A proline, flanked by a leucine and a glycine, sits in the middle of an aspartate-rich loop of our target, a DUF3224 domain-containing protein from Streptomyces. The binder is an antibody Fv modelled against this loop. All structures and binding effects here are inferred by computation, not observed in experiments.

Target sequence: MANLHLKTLKCIETEDWVGNDDPKLAVNGQNILLPSMGGGQKYAIDEYHAFDGEVTITLHEADGLPGDRSDLLGSHTLTEEGSGILNFTKDGANYQLSYTLTRS

Starting design: VH: EVQLQQSGAELVRPGASVKLSCTTSGFNYERLVVHWVKQRPEQGLEWIGRLKLRSGVTKYDPKFQGKATITVDTSSNTAYLHLSSLTSEDTAVYYCDGYDLELERQYWGPGTSVTVSS VL: DIVMTQSPSSLTVTTGEKVTMTCKSSQSLLDKFFGENYLTWYQQKPGQSPKLLIYWASTRDSGVPDRFTGSGSGTDFTLSISGVQAEDLAVYYCQNNLKGLATFGAGTKLELK

This is the structural model for those sequences.
Amino acid sequence: MANLHLKTLKCIETEDWVGNDDPKLAVNGQNILLPSMGGGQKYAIDEYHAFDGEVTITLHEADGLPGDRSDLLGSHTLTEEGSGILNFTKDGANYQLSYTLTRS
Amino acid sequence: EVQLQQSGAELVRPGASVKLSCTTSGFNYERLVVHWVKQRPEQGLEWIGRLKLRSGVTKYDPKFQGKATITVDTSSNTAYLHLSSLTSEDTAVYYCDGYDLELERQYWGPGTSVTVSS
Amino acid sequence: DIVMTQSPSSLTVTTGEKVTMTCKSSQSLLDKFFGENYLTWYQQKPGQSPKLLIYWASTRDSGVPDRFTGSGSGTDFTLSISGVQAEDLAVYYCQNNLKGLATFGAGTKLELK
Repeated sequence: MANLHLKTLKCIETEDWVGNDDPKLAVNGQNILLPSMGGGQKYAIDEYHAFDGEVTITLHEADGLPGDRSDLLGSHTLTEEGSGILNFTKDGANYQLSYTLTRS
Repeated sequence: EVQLQQSGAELVRPGASVKLSCTTSGFNYERLVVHWVKQRPEQGLEWIGRLKLRSGVTKYDPKFQGKATITVDTSSNTAYLHLSSLTSEDTAVYYCDGYDLELERQYWGPGTSVTVSS
Repeated sequence: DIVMTQSPSSLTVTTGEKVTMTCKSSQSLLDKFFGENYLTWYQQKPGQSPKLLIYWASTRDSGVPDRFTGSGSGTDFTLSISGVQAEDLAVYYCQNNLKGLATFGAGTKLELK
């Protein structure tokens, strides 16, 4: 049993470079609802997600189409304990997600 | 109780421009995306583009670059589709649809008929 | 540019029969990261606006009857209707929505005898 602590999502640069993105973050495919975000904004997630084995974290930009995962901004798979920052930089975007992973 | 209301039918001459409206009500506007879809009688559905209503940010199918422009009036929560340099190829019904990003639900307007006639 | 090819262009069936229609894309719609196919089916009844039927190739939208089944992966997709009812008279469109762009197929018209 492991826990992923999602701390803060920081938007450095939106995909559009002008105006806000509608980011969707997912942990092992489970969506986390986020606000609309623009450059320079931070959002405190402060959520704990239990999992077995490895965890995959994805970020995509919502375009309002059914199933709405087609604009992937990045993906990370974690297994090791520790703290760090995940970068999501695809298609001109730049987001940073701080996290801590612990195992019991 | 959400609604999309579209402007009435248009009869226009070739070379002219037209502005179609899609007035939205009852939505969470911070999370609303409006799409425009063209339907010609014998050609089926074509996606034109979408607008994020609050921010005004747009994305288009490349086929409609230079033909279509999507704008918003945030004070009335109305999306507009501007079509320029009209030809017979633009004769169609134009739908708006609204997608709530939070609820993940899609709602369609009734469509606006545009007829381009010489 | 992703081309969506639907077949057949029309079908005529009797109420209670099973129908199957296909949709092919010129590129794979399978997302390797999520394992989902970005293929959507729409229903448009005569005189009505389109209605979302199925997304992710096989997930029915809320309120869609169980007789509608989507299947397939990659480039080849199928919509099946078991026990067709009179209210199913419509044109059915597939749509790819890969990378936040959308392209429709030409549609399959379902008619009843």

Numbering is sequential along each chain. Binder residues are marked VH or VL, and unmarked residues belong to the target. Each mutant is compared with the baseline, the best design so far.

We begin with VH S55D/VL F34W. VH Ser55 in CDR-H2 has no stable contact, while VL Phe34 in CDR-L1 rests against Thr58 and Arg69. If both substitutions were made, binding would probably improve. The tryptophan keeps those contacts and hydrogen-bonds to the Arg69 backbone, whereas the aspartate only grazes Gly19 and Asn20. The indole NH, a donor that phenylalanine lacks, may explain the gain, but the substitutions are not tested apart. Both enter the baseline.

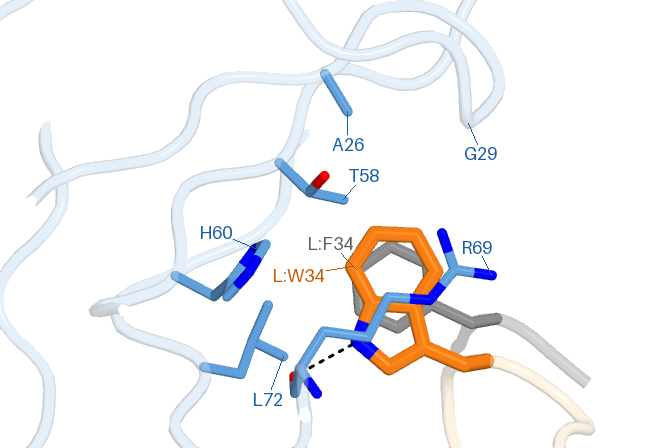
VL F34W near Thr58, Arg69 and Leu72, with the old side chain gray, the new one orange and target residues blue. These views use one predicted model apiece and draw its polar contacts as dashes; the description keeps to bonds found in a majority of the models.

In VH K52R/VL N97Q, the CDR-H2 lysine being replaced forms salt bridges with Asp22 and Glu61 and bonds to the Ala62 backbone. The CDR-L3 asparagine touches Leu65 and bonds to the Pro66 backbone. Calculations indicate that the pair is about neutral toward complex formation. The arginine keeps Asp22 but trades its other partners for the Asn20 backbone, and the glutamine keeps only Leu65. New bonds may offset those lost, and the baseline stands.

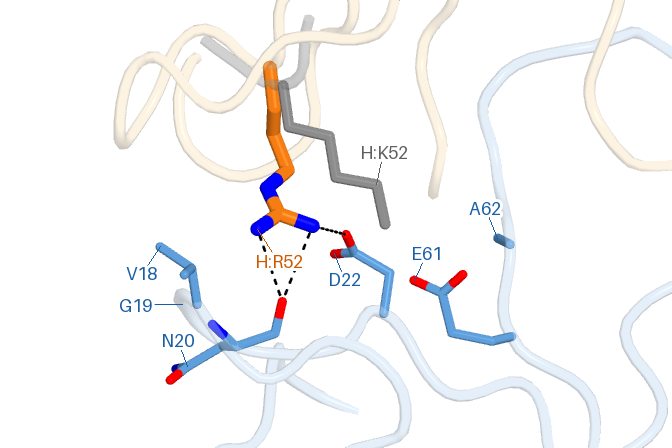
VH K52R near Asn20, Asp22, Glu61 and Ala62.

VH D55N/VL L101R alters two marginal contacts, the aspartate's with Gly19 and Asn20 and the CDR-L3 leucine's with Leu65. Introducing the pair decreases predicted affinity. Both new residues remain marginal, but VH Arg54 loses its bond to Asn20 and VL Ala102 leaves Leu65. A charge near that hydrophobic leucine may be unwelcome, though either substitution could be responsible.

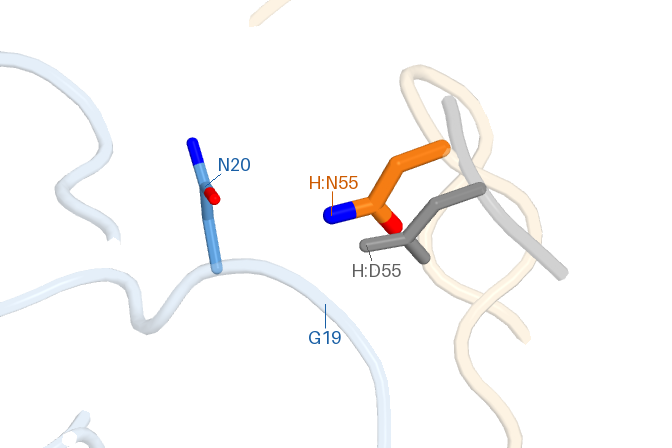
VH D55N beside Gly19 and Asn20.

VH K52R/Y99K again replaces the lysine bridging Asp22 and Glu61, along with the CDR-H3 tyrosine lying across Gly64, Leu65 and Pro66. Were the binder to take on both, the expected result would be a large loss of binding. The mutant cannot be placed reliably on the target. Since VH K52R was tolerated in another pairing, suspicion falls on losing the tyrosine.

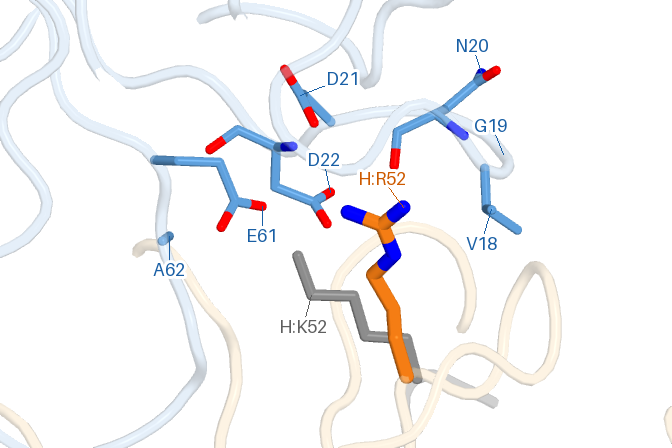
VH K52R, laid onto the earlier design's pose, near Asp22, Glu61 and Ala62.

VL F33R/Y38N changes two CDR-L1 aromatics. VL Phe33 covers Thr58, Leu72 and Ser75, while VL Tyr38 lies along Asp68 to Ser70 and bonds to the Ser70 backbone. This mutant's predicted affinity sinks far below the baseline. No trustworthy arrangement of the complex emerges. Polar side chains probably cannot replace the rings' broad packing, though we cannot tell which ring matters more.

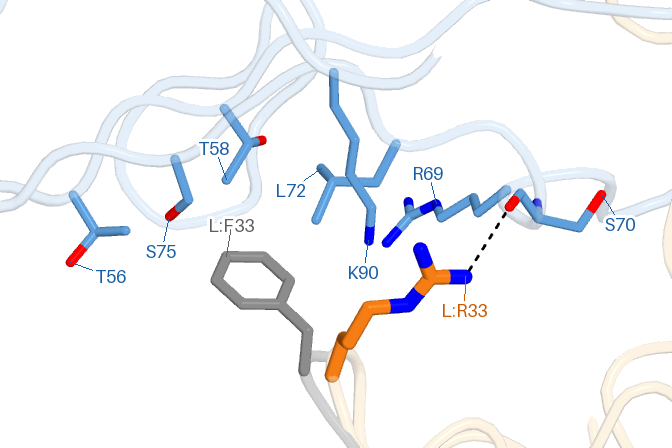
VL F33R near Thr58, Leu72 and Ser75.

VH Y99R changes only the tyrosine over Gly64, Leu65 and Pro66. If it were made, binding is predicted to be severely compromised. Again the binder finds no reliable placement, and now a single position is responsible. A flat ring plausibly suits this uncharged stretch much better than a flexible cation does.

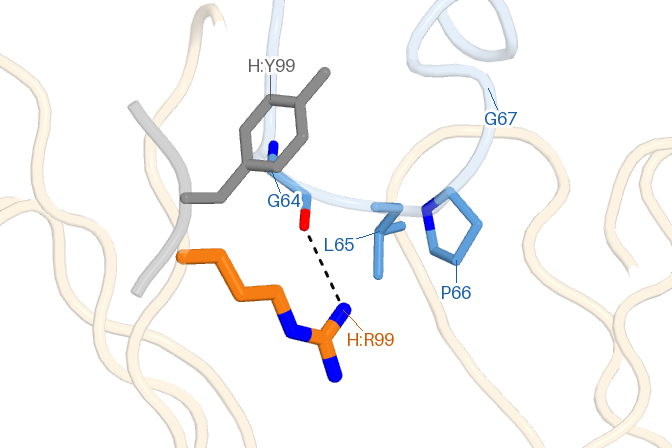
VH Y99R beside Gly64, Leu65, Pro66 and Gly67.

VL L98F replaces a CDR-L3 leucine that scarcely reaches Ser70. Calculations indicate that it favors complex formation. The phenylalanine settles against Ser70, VL Lys99 gains packing with Ser70 and Asp71, and VL Tyr38 reaches Gly67. The larger ring seems to tighten its neighbors' fit as well as its own, and it joins the baseline.

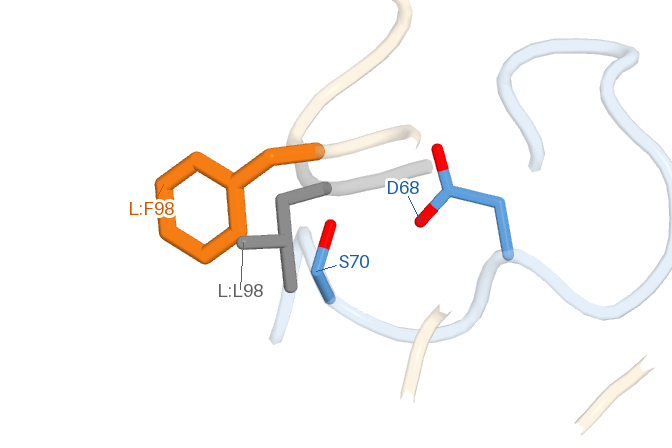
VL L98F beside Asp68 and Ser70.

Consider VH Y99W/VL K99G. The tyrosine covers Gly64 to Pro66, while the CDR-L3 lysine touches Ser70 and Asp71 and forms a salt bridge with Asp91. Introducing the pair lowers computed affinity. Tryptophan covers the same residues as tyrosine, but glycine retains only a main-chain bond to Ser70. Losing the lysine side chain is the likelier cause, although the bulkier ring may contribute.

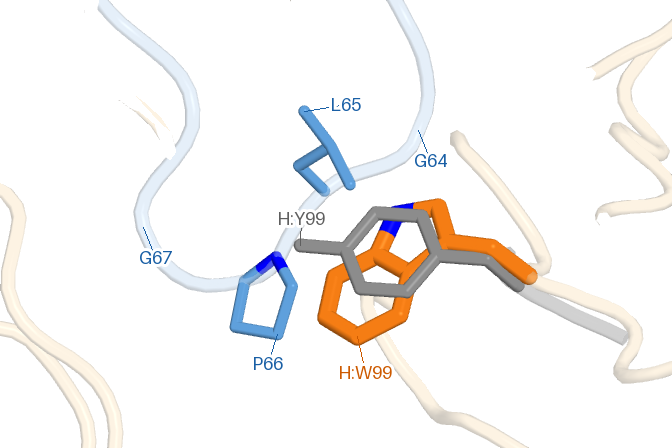
VH Y99W beside Gly64, Leu65 and Pro66.

In VL W56N/N97V, the outgoing CDR-L2 tryptophan touches Gly67 and Arg69 and bonds to the Gly67 backbone, while VL Asn97 now lies against Leu65 and Asp68. Were the binder to take on both, the modelled result would be improved binding. VL Asn56 keeps the Gly67 contacts without Arg69, and VL Val97 keeps its predecessor's partners. Nearby, VL Trp34 gains Leu72 and VL Tyr55 gains Pro66. Valine may better suit the nonpolar Leu65, or the smaller asparagine may let neighbors settle. Both are carried forward.

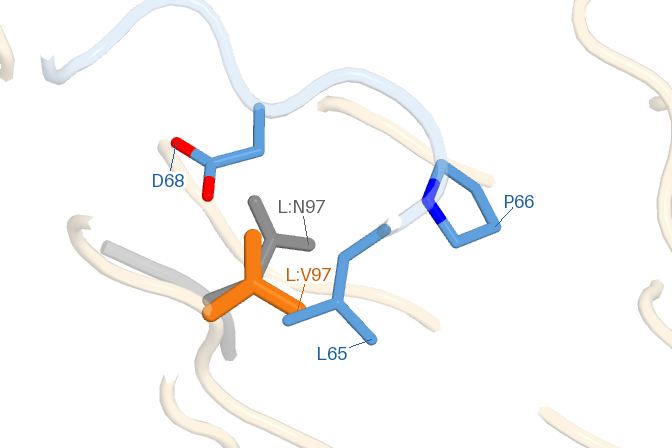
VL N97V near Leu65, Pro66 and Asp68.

VL T40N/L101I replaces a CDR-L1 threonine that brushes Pro66 and the leucine that brushes Leu65. Predicted affinity stays about level with the baseline. The asparagine bonds to the Pro66 backbone and the isoleucine remains peripheral, while VH Lys52 loses its bond to Ala62. Gains and losses may cancel, and neither substitution is kept.

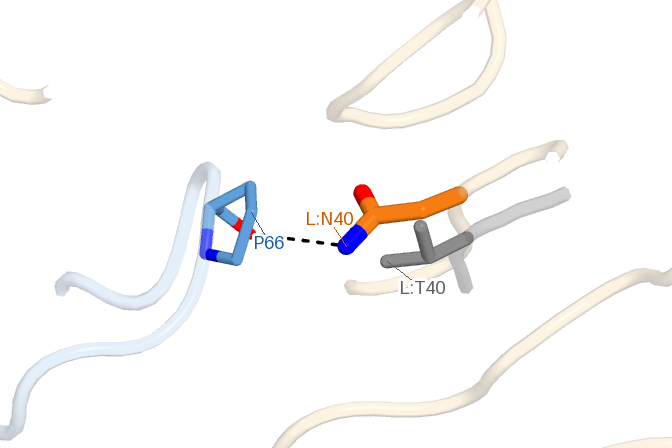
VL T40N beside Pro66.

VH L101W concerns a CDR-H3 leucine that nestles against Asp22 and Ala62, its backbone bonded to Lys24. If it were made, binding would be expected to suffer. Tryptophan keeps the packing but loses that bond. VH Glu104 also loses its salt bridge to Lys24, and VH Arg31 releases Asp22 and Leu34, suggesting that the bulk displaces surrounding polar contacts.

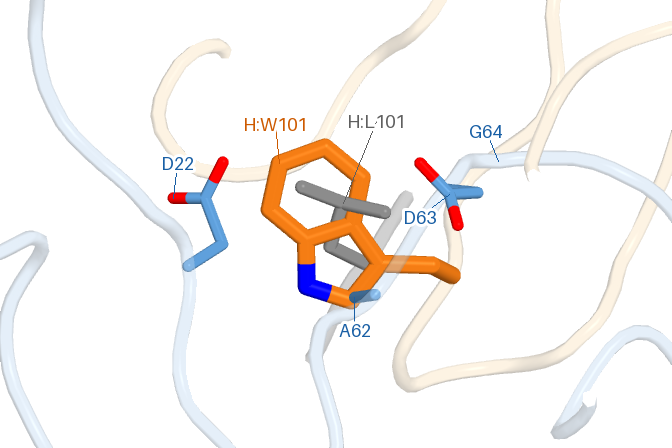
VH L101W near Asp22 and Ala62.

VL F98L/G100Y reverts the phenylalanine on Ser70 and replaces a CDR-L3 glycine whose backbone bonds to Asp68. Calculations indicate that this strongly disfavors complex formation. The tyrosine reaches Asp63, but neither it nor VL Lys99 bonds to Asp68, and packing around Ser70 loosens. The reversion presumably surrenders its earlier gain, and the tyrosine may add crowding.

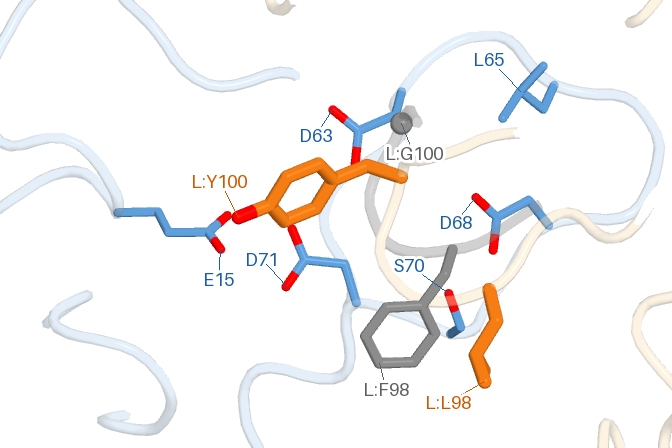
VL F98L/G100Y near Asp63, Asp68, Ser70 and Asp71.

VL E36I/G100A changes the same glycine by Asp68, plus a CDR-L1 glutamate paired with Arg69. Introducing them reduces predicted affinity. Alanine preserves the Asp68 bond and touches Asp63, while isoleucine meets Arg69 without answering its charge. The lost salt bridge is a plausible cause, though the added methyl group may also cost something.

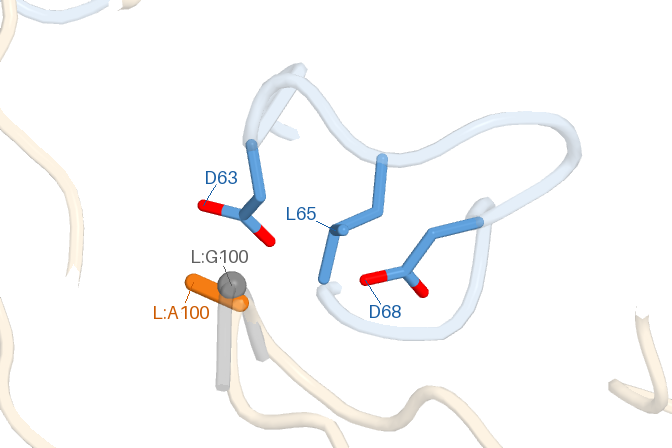
VL G100A near Asp63, Leu65 and Asp68.

VL G100L changes that Asp68-bonded glycine alone. Were the binder to adopt it, the predicted result would be a large loss of binding. Leucine contacts Asp63 and Leu65, but Asp68 loses its bonds to this position and VL Lys99, along with its packing against VL Val97. The side chain probably keeps CDR-L3 from approaching closely.

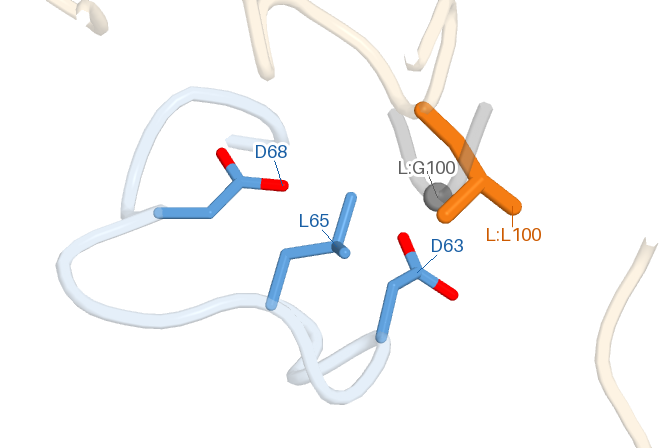
VL G100L near Asp63, Leu65 and Asp68.

VH L101Y returns to the leucine by Asp22, Ala62 and Lys24. The mutant's computed affinity falls below the baseline. Tyrosine adds a hydrogen bond to Asp22, yet the same Lys24 and VH Arg31 contacts vanish as with tryptophan. Again, a large ring appears to disturb more than it supplies.

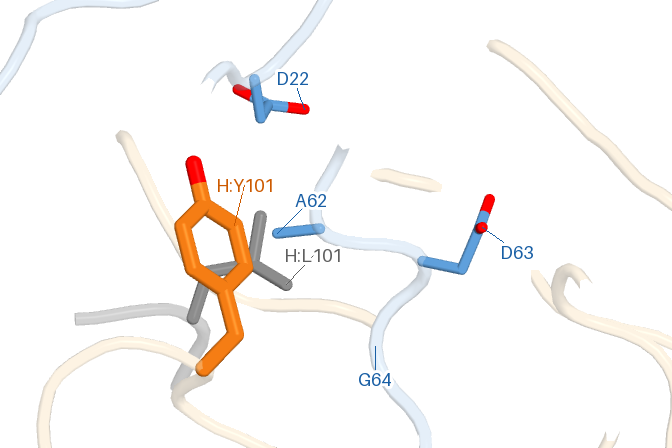
VH L101Y near Asp22 and Ala62.

VH R31Y/L101H replaces that leucine together with the CDR-H1 arginine that pairs with Asp22 and bonds to the Leu34 backbone. If both were made, modelled binding would be essentially untouched. Histidine packs against Asp22, Lys24 and Ala62 and hydrogen-bonds to Asp22 and Lys24, while tyrosine only skims Leu33 and Leu34. The histidine's bonds, with new ones from VH Glu30 to Ser36, may compensate for losing the arginine and the VH Glu104 salt bridge. The baseline stands.

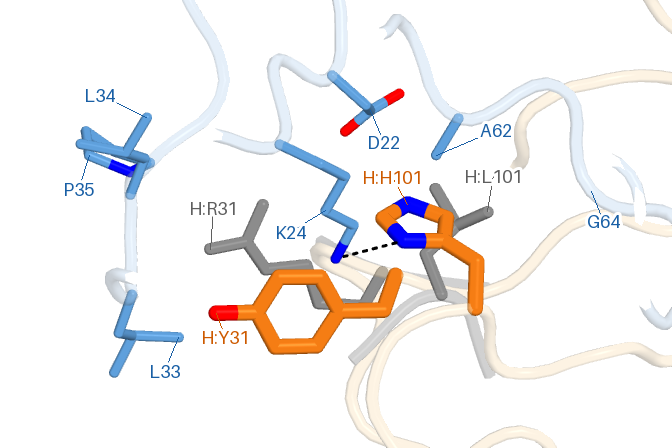
VH R31Y/L101H near Asp22, Lys24, Leu33, Leu34 and Ala62.

VL G100H puts an imidazole where glycine bonds to Asp68. Calculations indicate that it disfavors complex formation. Histidine hydrogen-bonds to Asp63 and Asp71, but the main-chain bonds from here and VL Lys99 to Asp68 disappear. Its polar contacts may explain why it costs less than leucine.

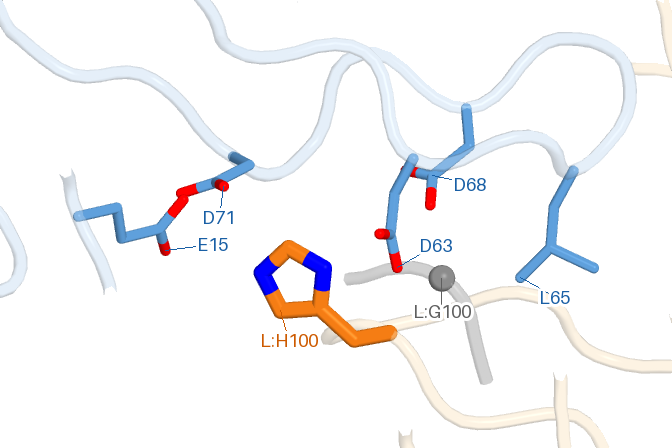
VL G100H near Asp63, Asp68 and Asp71.

VH R31K exchanges the arginine engaging Asp22 and the Leu34 backbone for another cation. Introducing it leaves predicted affinity about unchanged. Lysine reproduces those interactions, suggesting that they do not require arginine's guanidinium group. The baseline keeps arginine.

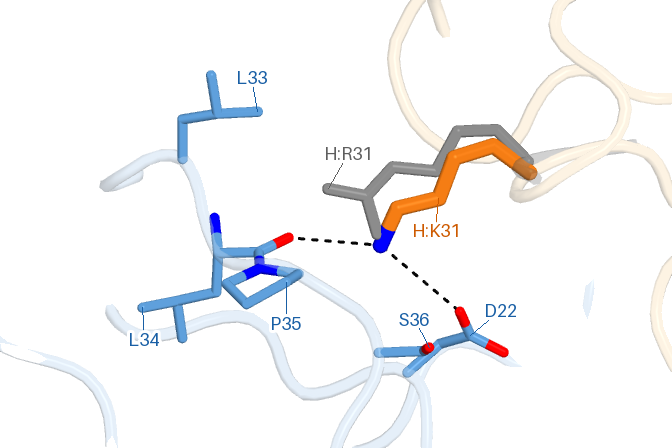
VH R31K near Asp22 and Leu34.

The best design combines VH S55D with VL F34W/W56N/N97V/L98F. It is predicted to bind far better than the start, with moderate confidence in the modelled interface.

Final design: VH: EVQLQQSGAELVRPGASVKLSCTTSGFNYERLVVHWVKQRPEQGLEWIGRLKLRDGVTKYDPKFQGKATITVDTSSNTAYLHLSSLTSEDTAVYYCDGYDLELERQYWGPGTSVTVSS VL: DIVMTQSPSSLTVTTGEKVTMTCKSSQSLLDKFWGENYLTWYQQKPGQSPKLLIYNASTRDSGVPDRFTGSGSGTDFTLSISGVQAEDLAVYYCQNVFKGLATFGAGTKLELK

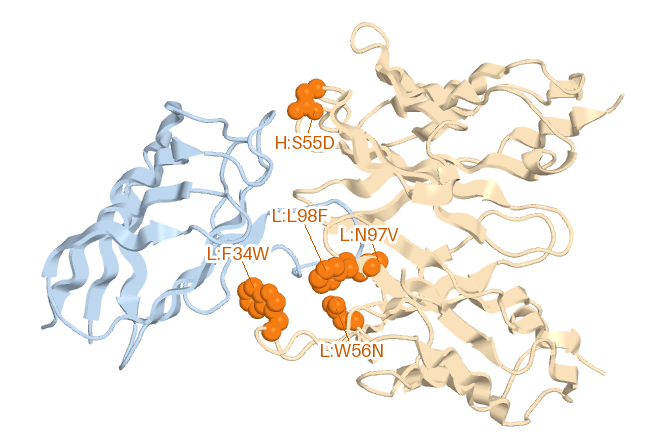
The final complex, with the target pale blue, the binder pale orange and side chains that differ from the start as orange spheres.

The predictions favor a binder that closely wraps the target's Gly64 to Ser70 loop. They favor tyrosine at VH 99 over Leu65 and Pro66, phenylalanine at VL 98 against Ser70, and glycine at VL 100, where the main chain meets Asp68. Paired substitutions give less direct support to aromatics at VL 33, 34 and 38, to VL Asn56 with VL Val97, and to VL Glu36 and VL Lys99 opposite Arg69 and Asp91. In the modelled complex, basic residues of CDR-H1 and CDR-H2 face Asp22, Glu61 and Asp63, with arginine or lysine serving at VH 31, and a medium-sized side chain fits VH 101. The changes to avoid are a cation at VH 99, tryptophan or tyrosine at VH 101, stripping the rings from VL 33 and 38 together, and bulk at VL 100, even when it brings new contacts.